# Designing a minibinder against an HTH merR-type domain-containing protein

The target is an HTH merR-type domain-containing protein from unclassified Candidatus Omnitrophota.

Target sequence: MDDNLVSIEQLAKMLGVSTATINYYTNLGLFKVTDRRGNARLYQKDIAKKLHEQIRQLRKQGYSLRVIQERLDKGYSI

Starting binder sequence: SLEKQIAELQDELAGESNPFMAAITLEILEDLLEKLLASAGKESKKEVRAALKDVKKEIKKNKKAIAKANQ

Predicted complex (target, then binder):
Amino acid sequence: MDDNLVSIEQLAKMLGVSTATINYYTNLGLFKVTDRRGNARLYQKDIAKKLHEQIRQLRKQGYSLRVIQERLDKGYSI
Amino acid sequence: SLEKQIAELQDELAGESNPFMAAITLEILEDLLEKLLASAGKESKKEVRAALKDVKKEIKKNKKAIAKANQ
């Protein structure tokens, strides 16, 4: 219905990662499920693209996923 | 399934040339294999331990690649 909402498979293709990576980011709270339609998890693609770029930038600086999770979970971004 | 997710991450790792991104994939693989080990029956544990040992070897190799990249 909403063109901004994408499935985990569509998001993985858009970001160039596996669905396993998206699932792990979701379980850590790095990505947030925006909506659920039955059993399907839906993400906002614009939000997910911004978060992925932030993860890439922080990882380049040497931060672990746990540190990245703490910063983004508190609503802090760089 | 967890086993399917691990296989997908192994494929992702094989295609990754950036050691900083490979470190993320390896971190996820190690965590998922530890979770699989905790929930595995006795029949499966040998295979899971072998896979975990291989991931730990890859982490060691990737640390050397990171050191080279940081020169």
């Amino acid at each position: 219905m909403d063109d901004n909402l994408v499935s985990i498979e569509q998001l993985a293709k858009m970001l160039g990662v596996s669905t396993a990576t998206i699932n792990y980011y979701t379980n850590l709270g790095l990505f947030k499920v925006t909506d659920r339609r039955g059993n399907a998890r839906l993400y906002q693609k614009d939000i997910a693209k911004k978060l992925h770029e932030q993860i890439r930038q922080l990882r380049k600086q040497g931060y672990s996923l746990r540190v990245i999770q703490e910063r983004l979970d508190k609503g802090y971004s760089i | 399934s967890l086993e399917k997710q691990i296989a997908e991450l192994q494929d992702e790792l094989a295609g990754e040339s950036n050691p900083f991104m490979a470190a993320i994939t390896l971190e996820i693989l190690e965590d998922l294999l530890e979770k699989l080990l905790a929930s595995a029956g006795k029949e499966s544990k040998k295979e899971v331990r072998a896979a975990l040992k291989d991931v730990k070897k890859e982490i060691k190799k990737n640390k050397k690649a990171i050191a080279k990249a940081n020169q």

All structures and binding outcomes here are computed predictions, not measurements.

## 1. Q5E

The Q5E substitution is expected to leave binding about unchanged. Binder Gln5, on helix 1, rests against target Ala20 and hydrogen bonds to target Asn23. Glutamate has nearly the same shape and keeps both contacts, with no apparent benefit from its charge. The starting design remains the parent, the best design so far, from which the next variant is made.

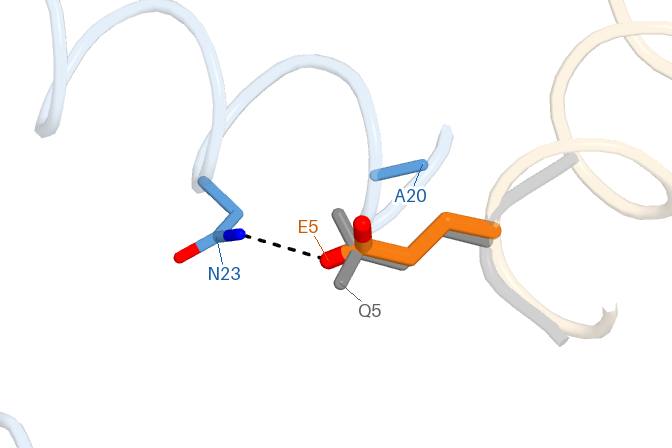
Q5E beside target Ala20 and Asn23, with the old side chain in gray, the new one in orange and target residues in blue. Dashes in these pictures mark polar contacts in a single prediction; only those that persist from model to model count as bonds in the text.

## 2. Q10K and T25V

Q10K with T25V gives a predicted improvement on the parent. Neither binder position, 10 on helix 1 or 25 on helix 2, touches the target consistently before or after, so the contacts do not explain the gain. Both substitutions are carried forward, though their separate effects are unknown.

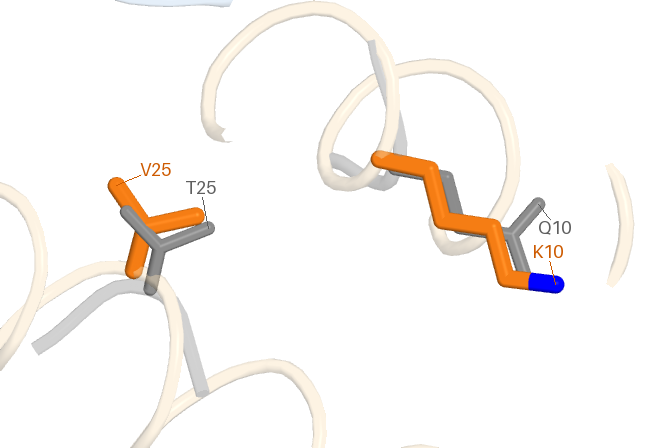
Q10K and T25V, with no target residue near enough to be drawn.

## 3. E12M and F20A

For the variant with E12M and F20A, predicted binding strength shrinks sharply, and no reliable complex emerges. In the parent, binder Glu12 hydrogen bonds to target Ser18 and Thr21, while binder Phe20 lies against target Arg59 and Lys60. Methionine cannot reproduce those hydrogen bonds, and alanine lacks the ring's packing surface. Either loss could be responsible, and the parent is kept.

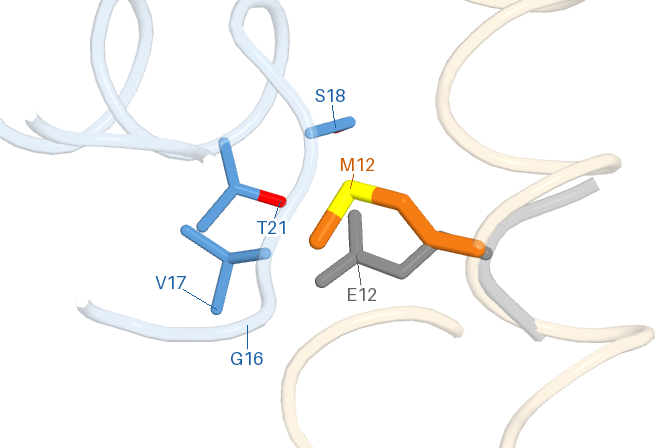
E12M laid onto the parent's pose, near target Gly16, Val17, Ser18 and Thr21.

## 4. E8R and I28T

With E8R and I28T, modelled binding goes down steeply, and the binder cannot be placed with confidence. Binder Glu8 ordinarily hydrogen bonds to target Thr19 and the Ala20 backbone, and binder Ile28 sits among target Thr21, Tyr24 and Leu65. Arginine replaces a hydrogen bond acceptor with a donor, while threonine brings a hydroxyl into a largely nonpolar contact. Either may do the harm, and neither is retained.

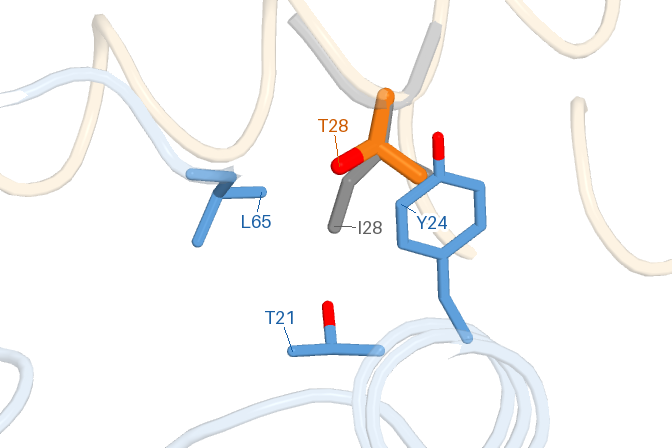
I28T superimposed on the parent's pose, with target Thr21, Tyr24 and Leu65.

## 5. E27D and L32F

In this binder, E27D with L32F reduces predicted binding. Binder Glu27 touches target Leu65 and hydrogen bonds to its backbone, whereas the shorter Asp27 forms a salt bridge with target Arg59 instead. Binder Phe32 meets target Tyr24, as leucine does.

Elsewhere, binder Met21 gains contact with target His52 and the binder's Ala23 backbone bonds to target Arg59, but binder Ile24 loses target Leu65. The new contacts may not repay the lost hold on Leu65. The parent stands.

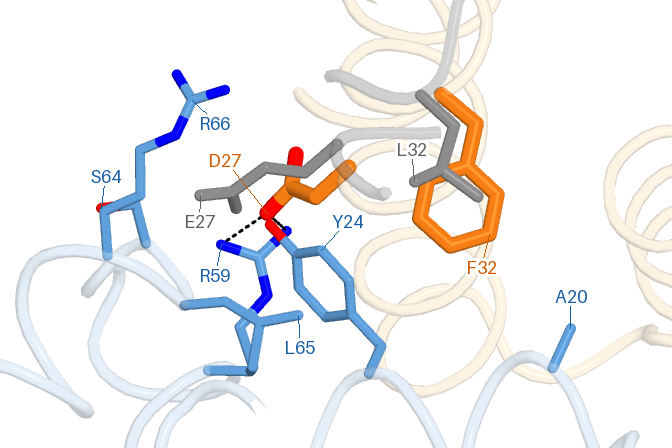
E27D and L32F with target Ala20, Tyr24, Arg59, Ser64, Leu65 and Arg66.

## 6. L9Q

L9Q is expected to weaken binding greatly. Binder Leu9 packs against target Ala20 in the parent, but the variant has no dependable bound arrangement. Alanine's methyl group offers an amide no hydrogen bonding partner, so glutamine probably makes a poor neighbor for it. Leu9 stays.

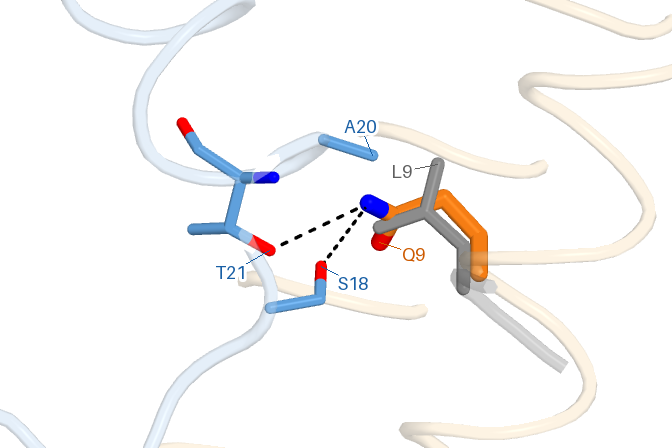
L9Q near target Ser18, Ala20 and Thr21.

## 7. A23I

A23I gives a large predicted regression from the parent. Binder Ala23 only grazes target Arg59, yet with isoleucine the binding mode becomes uncertain. A light contact need not mean spare room: the branched side chain may crowd the interface, or favor the helix less than alanine does. Ala23 is retained.

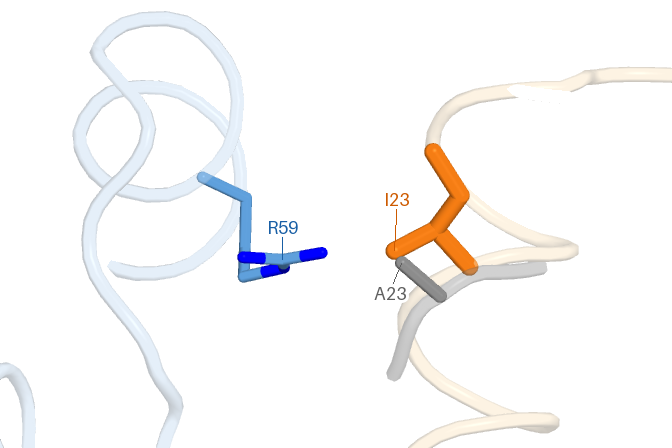
A23I beside target Arg59.

## 8. E8Q and I28L

For the variant with E8Q and I28L, computed binding strength falls a long way, leaving no convincing complex. Both substitutions look conservative. However, glutamine removes the charge from binder Glu8, which bonds to target Thr19 and the Ala20 backbone, and leucine moves the branch point of binder Ile28, which fits against target Thr21, Tyr24 and Leu65. This variant cannot separate the two effects, and it is set aside.

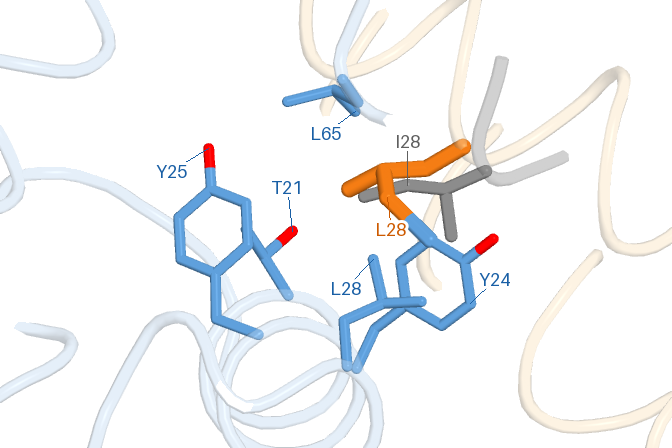
Binder substitution I28L among the target's Thr21, Tyr24, Tyr25, Leu28 and Leu65.

## 9. M21D

With M21D, predicted binding goes up substantially. Binder Met21, on helix 2, simply lies against target Arg56, whereas Asp21 forms a salt bridge with it. Binder Glu27 also gains contact with target Ser64. Giving the positively charged arginine a carboxylate partner is the likely source of the gain. This variant becomes the parent.

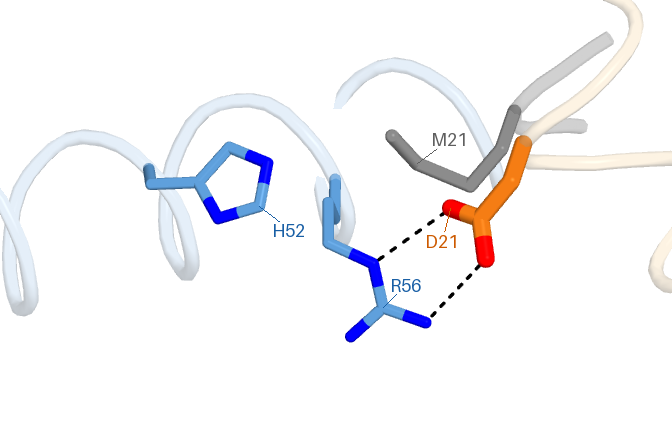
M21D with target His52 and Arg56.

## 10. D21G

In this binder, D21G greatly reduces modelled binding. The salt bridge from binder Asp21 to target Arg56 disappears, and glycine hardly reaches that residue. The result supports the value of the charge pair, although glycine's flexibility may also destabilize the helix. Asp21 is kept.

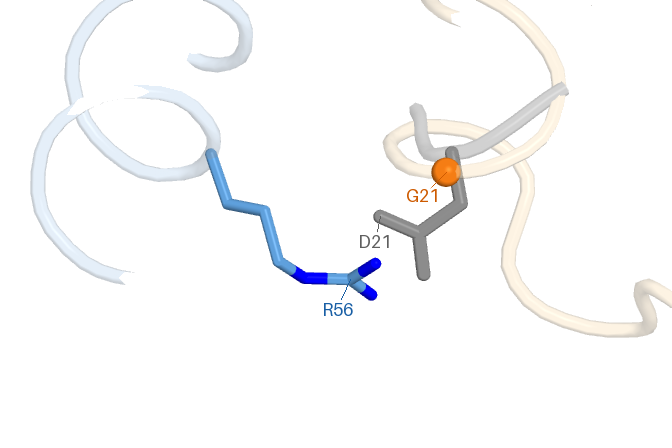
D21G next to target Arg56.

## 11. F20E and D31V

Together, F20E and D31V are expected to weaken binding severely. Binder Glu20 still touches target Lys60, as Phe20 does, but forms no salt bridge. Binder Val31 stays against target Tyr24 but cannot make the hydrogen bond that Asp31 provides. Packing is also lost between binder Glu8 and target Ala20, and between binder Ile24 and target Leu65. The missing hydrogen bond is one plausible cause, and the missing ring another. Neither substitution is adopted.

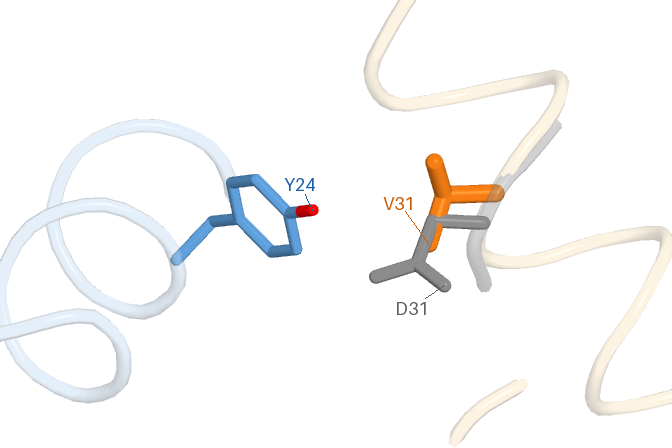
D31V beside target Tyr24.

## 12. E8T and I24Y

E8T with I24Y gives a major computed regression, with no trustworthy placement on the target. In the parent, binder Ile24 nestles among target Arg56, Arg59 and Leu65, where a tyrosine ring may be too bulky. Threonine at binder position 8 may also be too short to inherit glutamate's hydrogen bonds to target Thr19 and Ala20. The parent is unchanged.

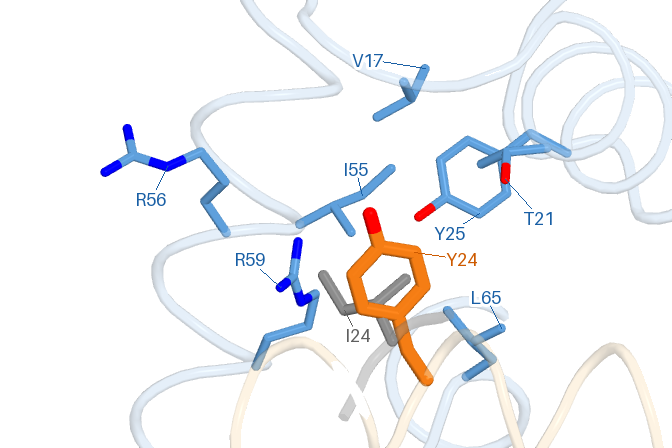
I24Y amid target Val17, Thr21, Tyr25, Ile55, Arg56, Arg59 and Leu65.

## 13. E8N and D31E

For the variant with E8N and D31E, predicted binding strength shrinks markedly. Binder Asn8 merely brushes target Ser18, Thr19 and Ala20, without the hydrogen bonds of Glu8, and binder Leu9 loses target Thr21. Binder Glu31 keeps the hydrogen bond to target Tyr24, gives up packing against it, and adds a salt bridge to target Arg66. The new charge pair apparently cannot offset these losses, so the parent is retained.

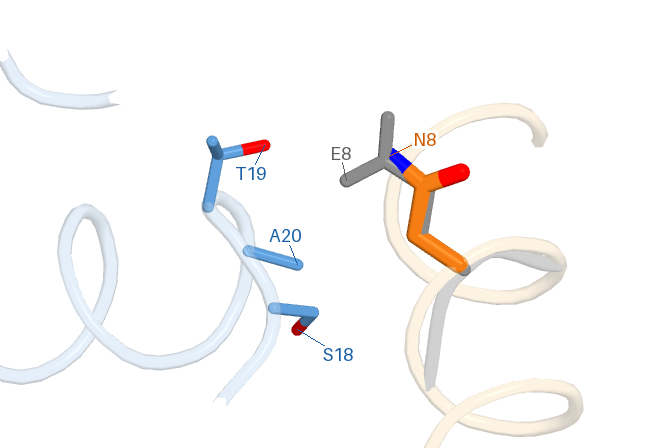
E8N near target Ser18, Thr19 and Ala20.

## 14. E12R and A23G

With E12R and A23G, modelled binding goes far down. Binder Arg12 still touches target Ser18 and bonds to the backbone of target Gly16, but it lacks Glu12's hydrogen bonds to target Ser18 and Thr21. Nearby, binder Glu8 loses its hold on target Ala20, and binder Leu9 loses target Thr21.

Binder Gly23 makes a backbone hydrogen bond to target Arg59, which Ala23 only skims. The pattern suggests that helix 1 is dislodged, though glycine in helix 2 may carry its own cost. Both substitutions are dropped.

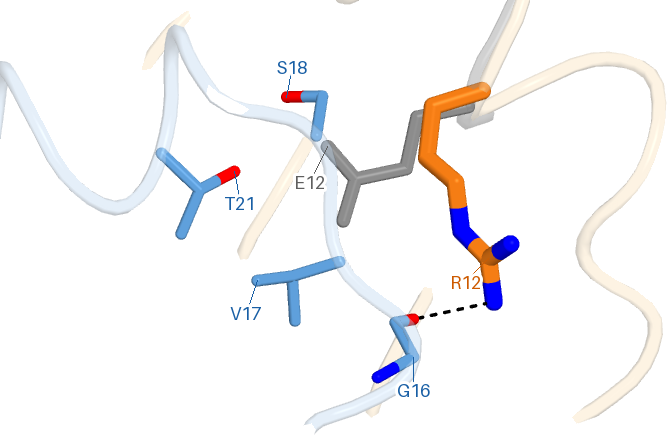
E12R with target Gly16, Val17, Ser18 and Thr21.

## 15. L9S and I28L

In this binder, L9S with I28L sharply reduces predicted binding, and no well-defined complex results. Serine is small and polar, probably a poor replacement for binder Leu9 against target Ala20 and Thr21. Leucine at binder position 28 again reshapes the surface facing target Thr21, Tyr24 and Leu65. The pairing obscures each one's share, and the parent stays.

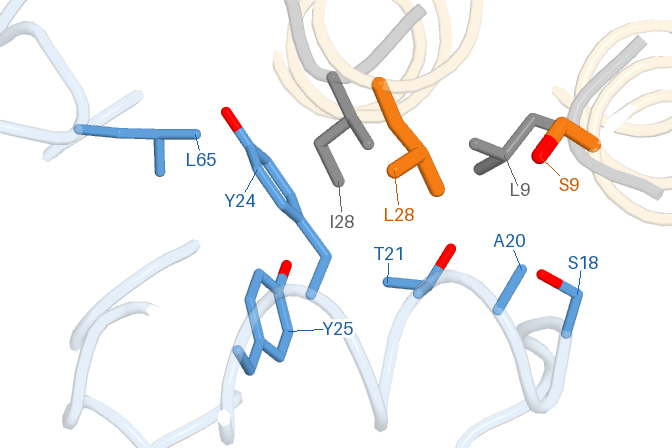
I28L and L9S with target Ser18, Ala20, Thr21, Tyr24, Tyr25 and Leu65.

## 16. I28L

I28L alone is expected to weaken binding greatly. The contacts of binder Ile28 with target Thr21, Tyr24 and Leu65 give way to an uncertain binding mode. Because leucine and isoleucine are nonpolar isomers, shape is the likely cause: isoleucine branches at the beta carbon, and leucine one carbon farther out. I28L could thus account for variants 8 and 15, which leaves the effects of E8Q and L9S unresolved. It is not carried forward.

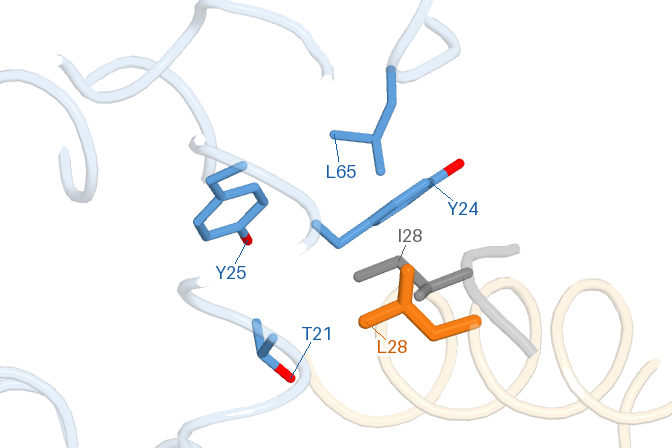
I28L beside target Thr21, Tyr24, Tyr25 and Leu65.

## 17. I24L and I28V

I24L with I28V gives a predicted improvement on the parent. Binder Leu24 keeps isoleucine's contacts with target Arg56, Arg59 and Leu65 and also reaches target Ile55. Binder Val28 retains target Tyr24 while giving up target Thr21 and Leu65, and binder Ala23 now settles against target Arg59.

Valine remains nonpolar and beta-branched, which may explain why it is tolerated, while Leu24 may fill its site better. Neither is tested alone, so the credit belongs to the pair. This variant becomes the parent.

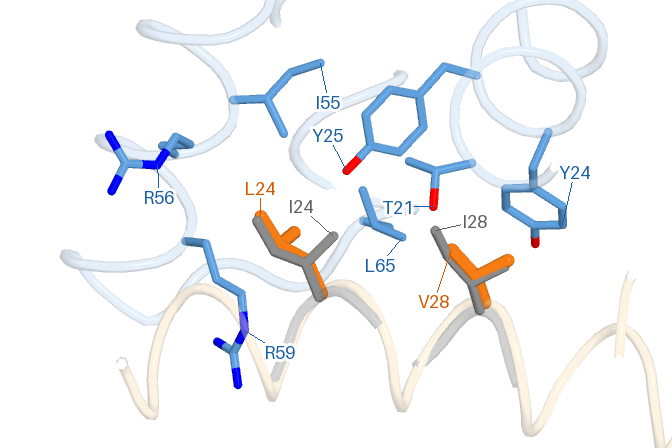
I24L and I28V among target Thr21, Tyr24, Tyr25, Ile55, Arg56, Arg59 and Leu65.

## 18. L9W and E27H

For the variant with L9W and E27H, computed binding strength drops steeply, and the binder finds no reliable position. Tryptophan may be too large for the place binder Leu9 occupies against target Ala20 and Thr21. Histidine lacks the negative charge of binder Glu27, which in the parent forms a salt bridge with target Arg59 and bonds to the backbone of target Leu65. Either change could explain the loss, and neither is kept.

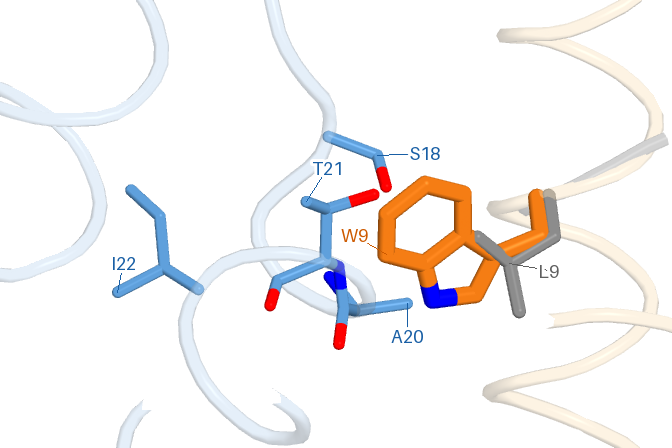
L9W overlaid on the parent's pose, near target Ser18, Ala20, Thr21 and Ile22.

## What this target wants from a binder

The best design is variant 17, which carries Q10K, M21D, I24L, T25V and I28V. It is predicted to bind far better than the starting design, with a confidently modelled interface.

Final binder sequence: SLEKQIAELKDELAGESNPFDAALVLEVLEDLLEKLLASAGKESKKEVRAALKDVKKEIKKNKKAIAKANQ

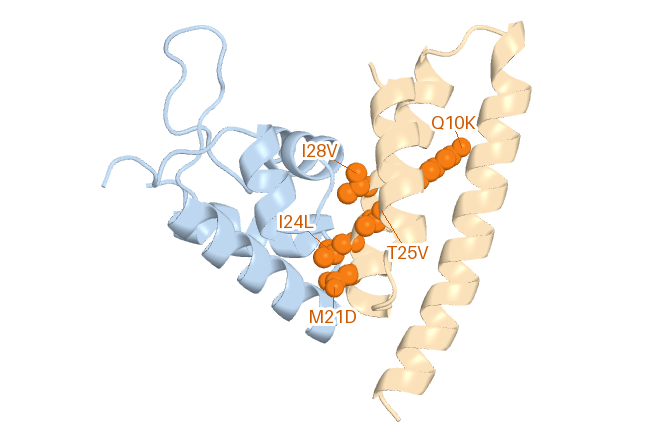
The whole final complex, with the target in pale blue, the binder in pale orange and side chains that differ from the start as orange spheres.

On binder helix 1, the predictions favor long hydrogen bond acceptors around a medium-sized nonpolar residue. Glu8 and Glu12 bond to the target stretch from Ser18 to Thr21, while Leu9 covers target Ala20 and Thr21. Binder position 5 reaches target Asn23 with either glutamine or glutamate.

On helix 2, they favor aliphatic packing bordered by acidic residues. Binder Leu24 fits among target Ile55, Arg56, Arg59 and Leu65, and binder Val28 and Leu32 meet target Tyr24. The clearest single gain comes from binder Asp21 opposite target Arg56. Binder Glu27 links target Arg59 and Leu65, binder Asp31 bonds to target Tyr24, and binder Phe20 rests on target Lys60.

Single substitutions argue against polar glutamine at binder position 9, glycine at 21, bulky isoleucine at 23 and leucine at 28. With less certainty, because the evidence comes from pairs, the predictions also disfavor replacing the acidic residues at 8, 12, 27 and 31, or placing large aromatic rings at 9 and 24.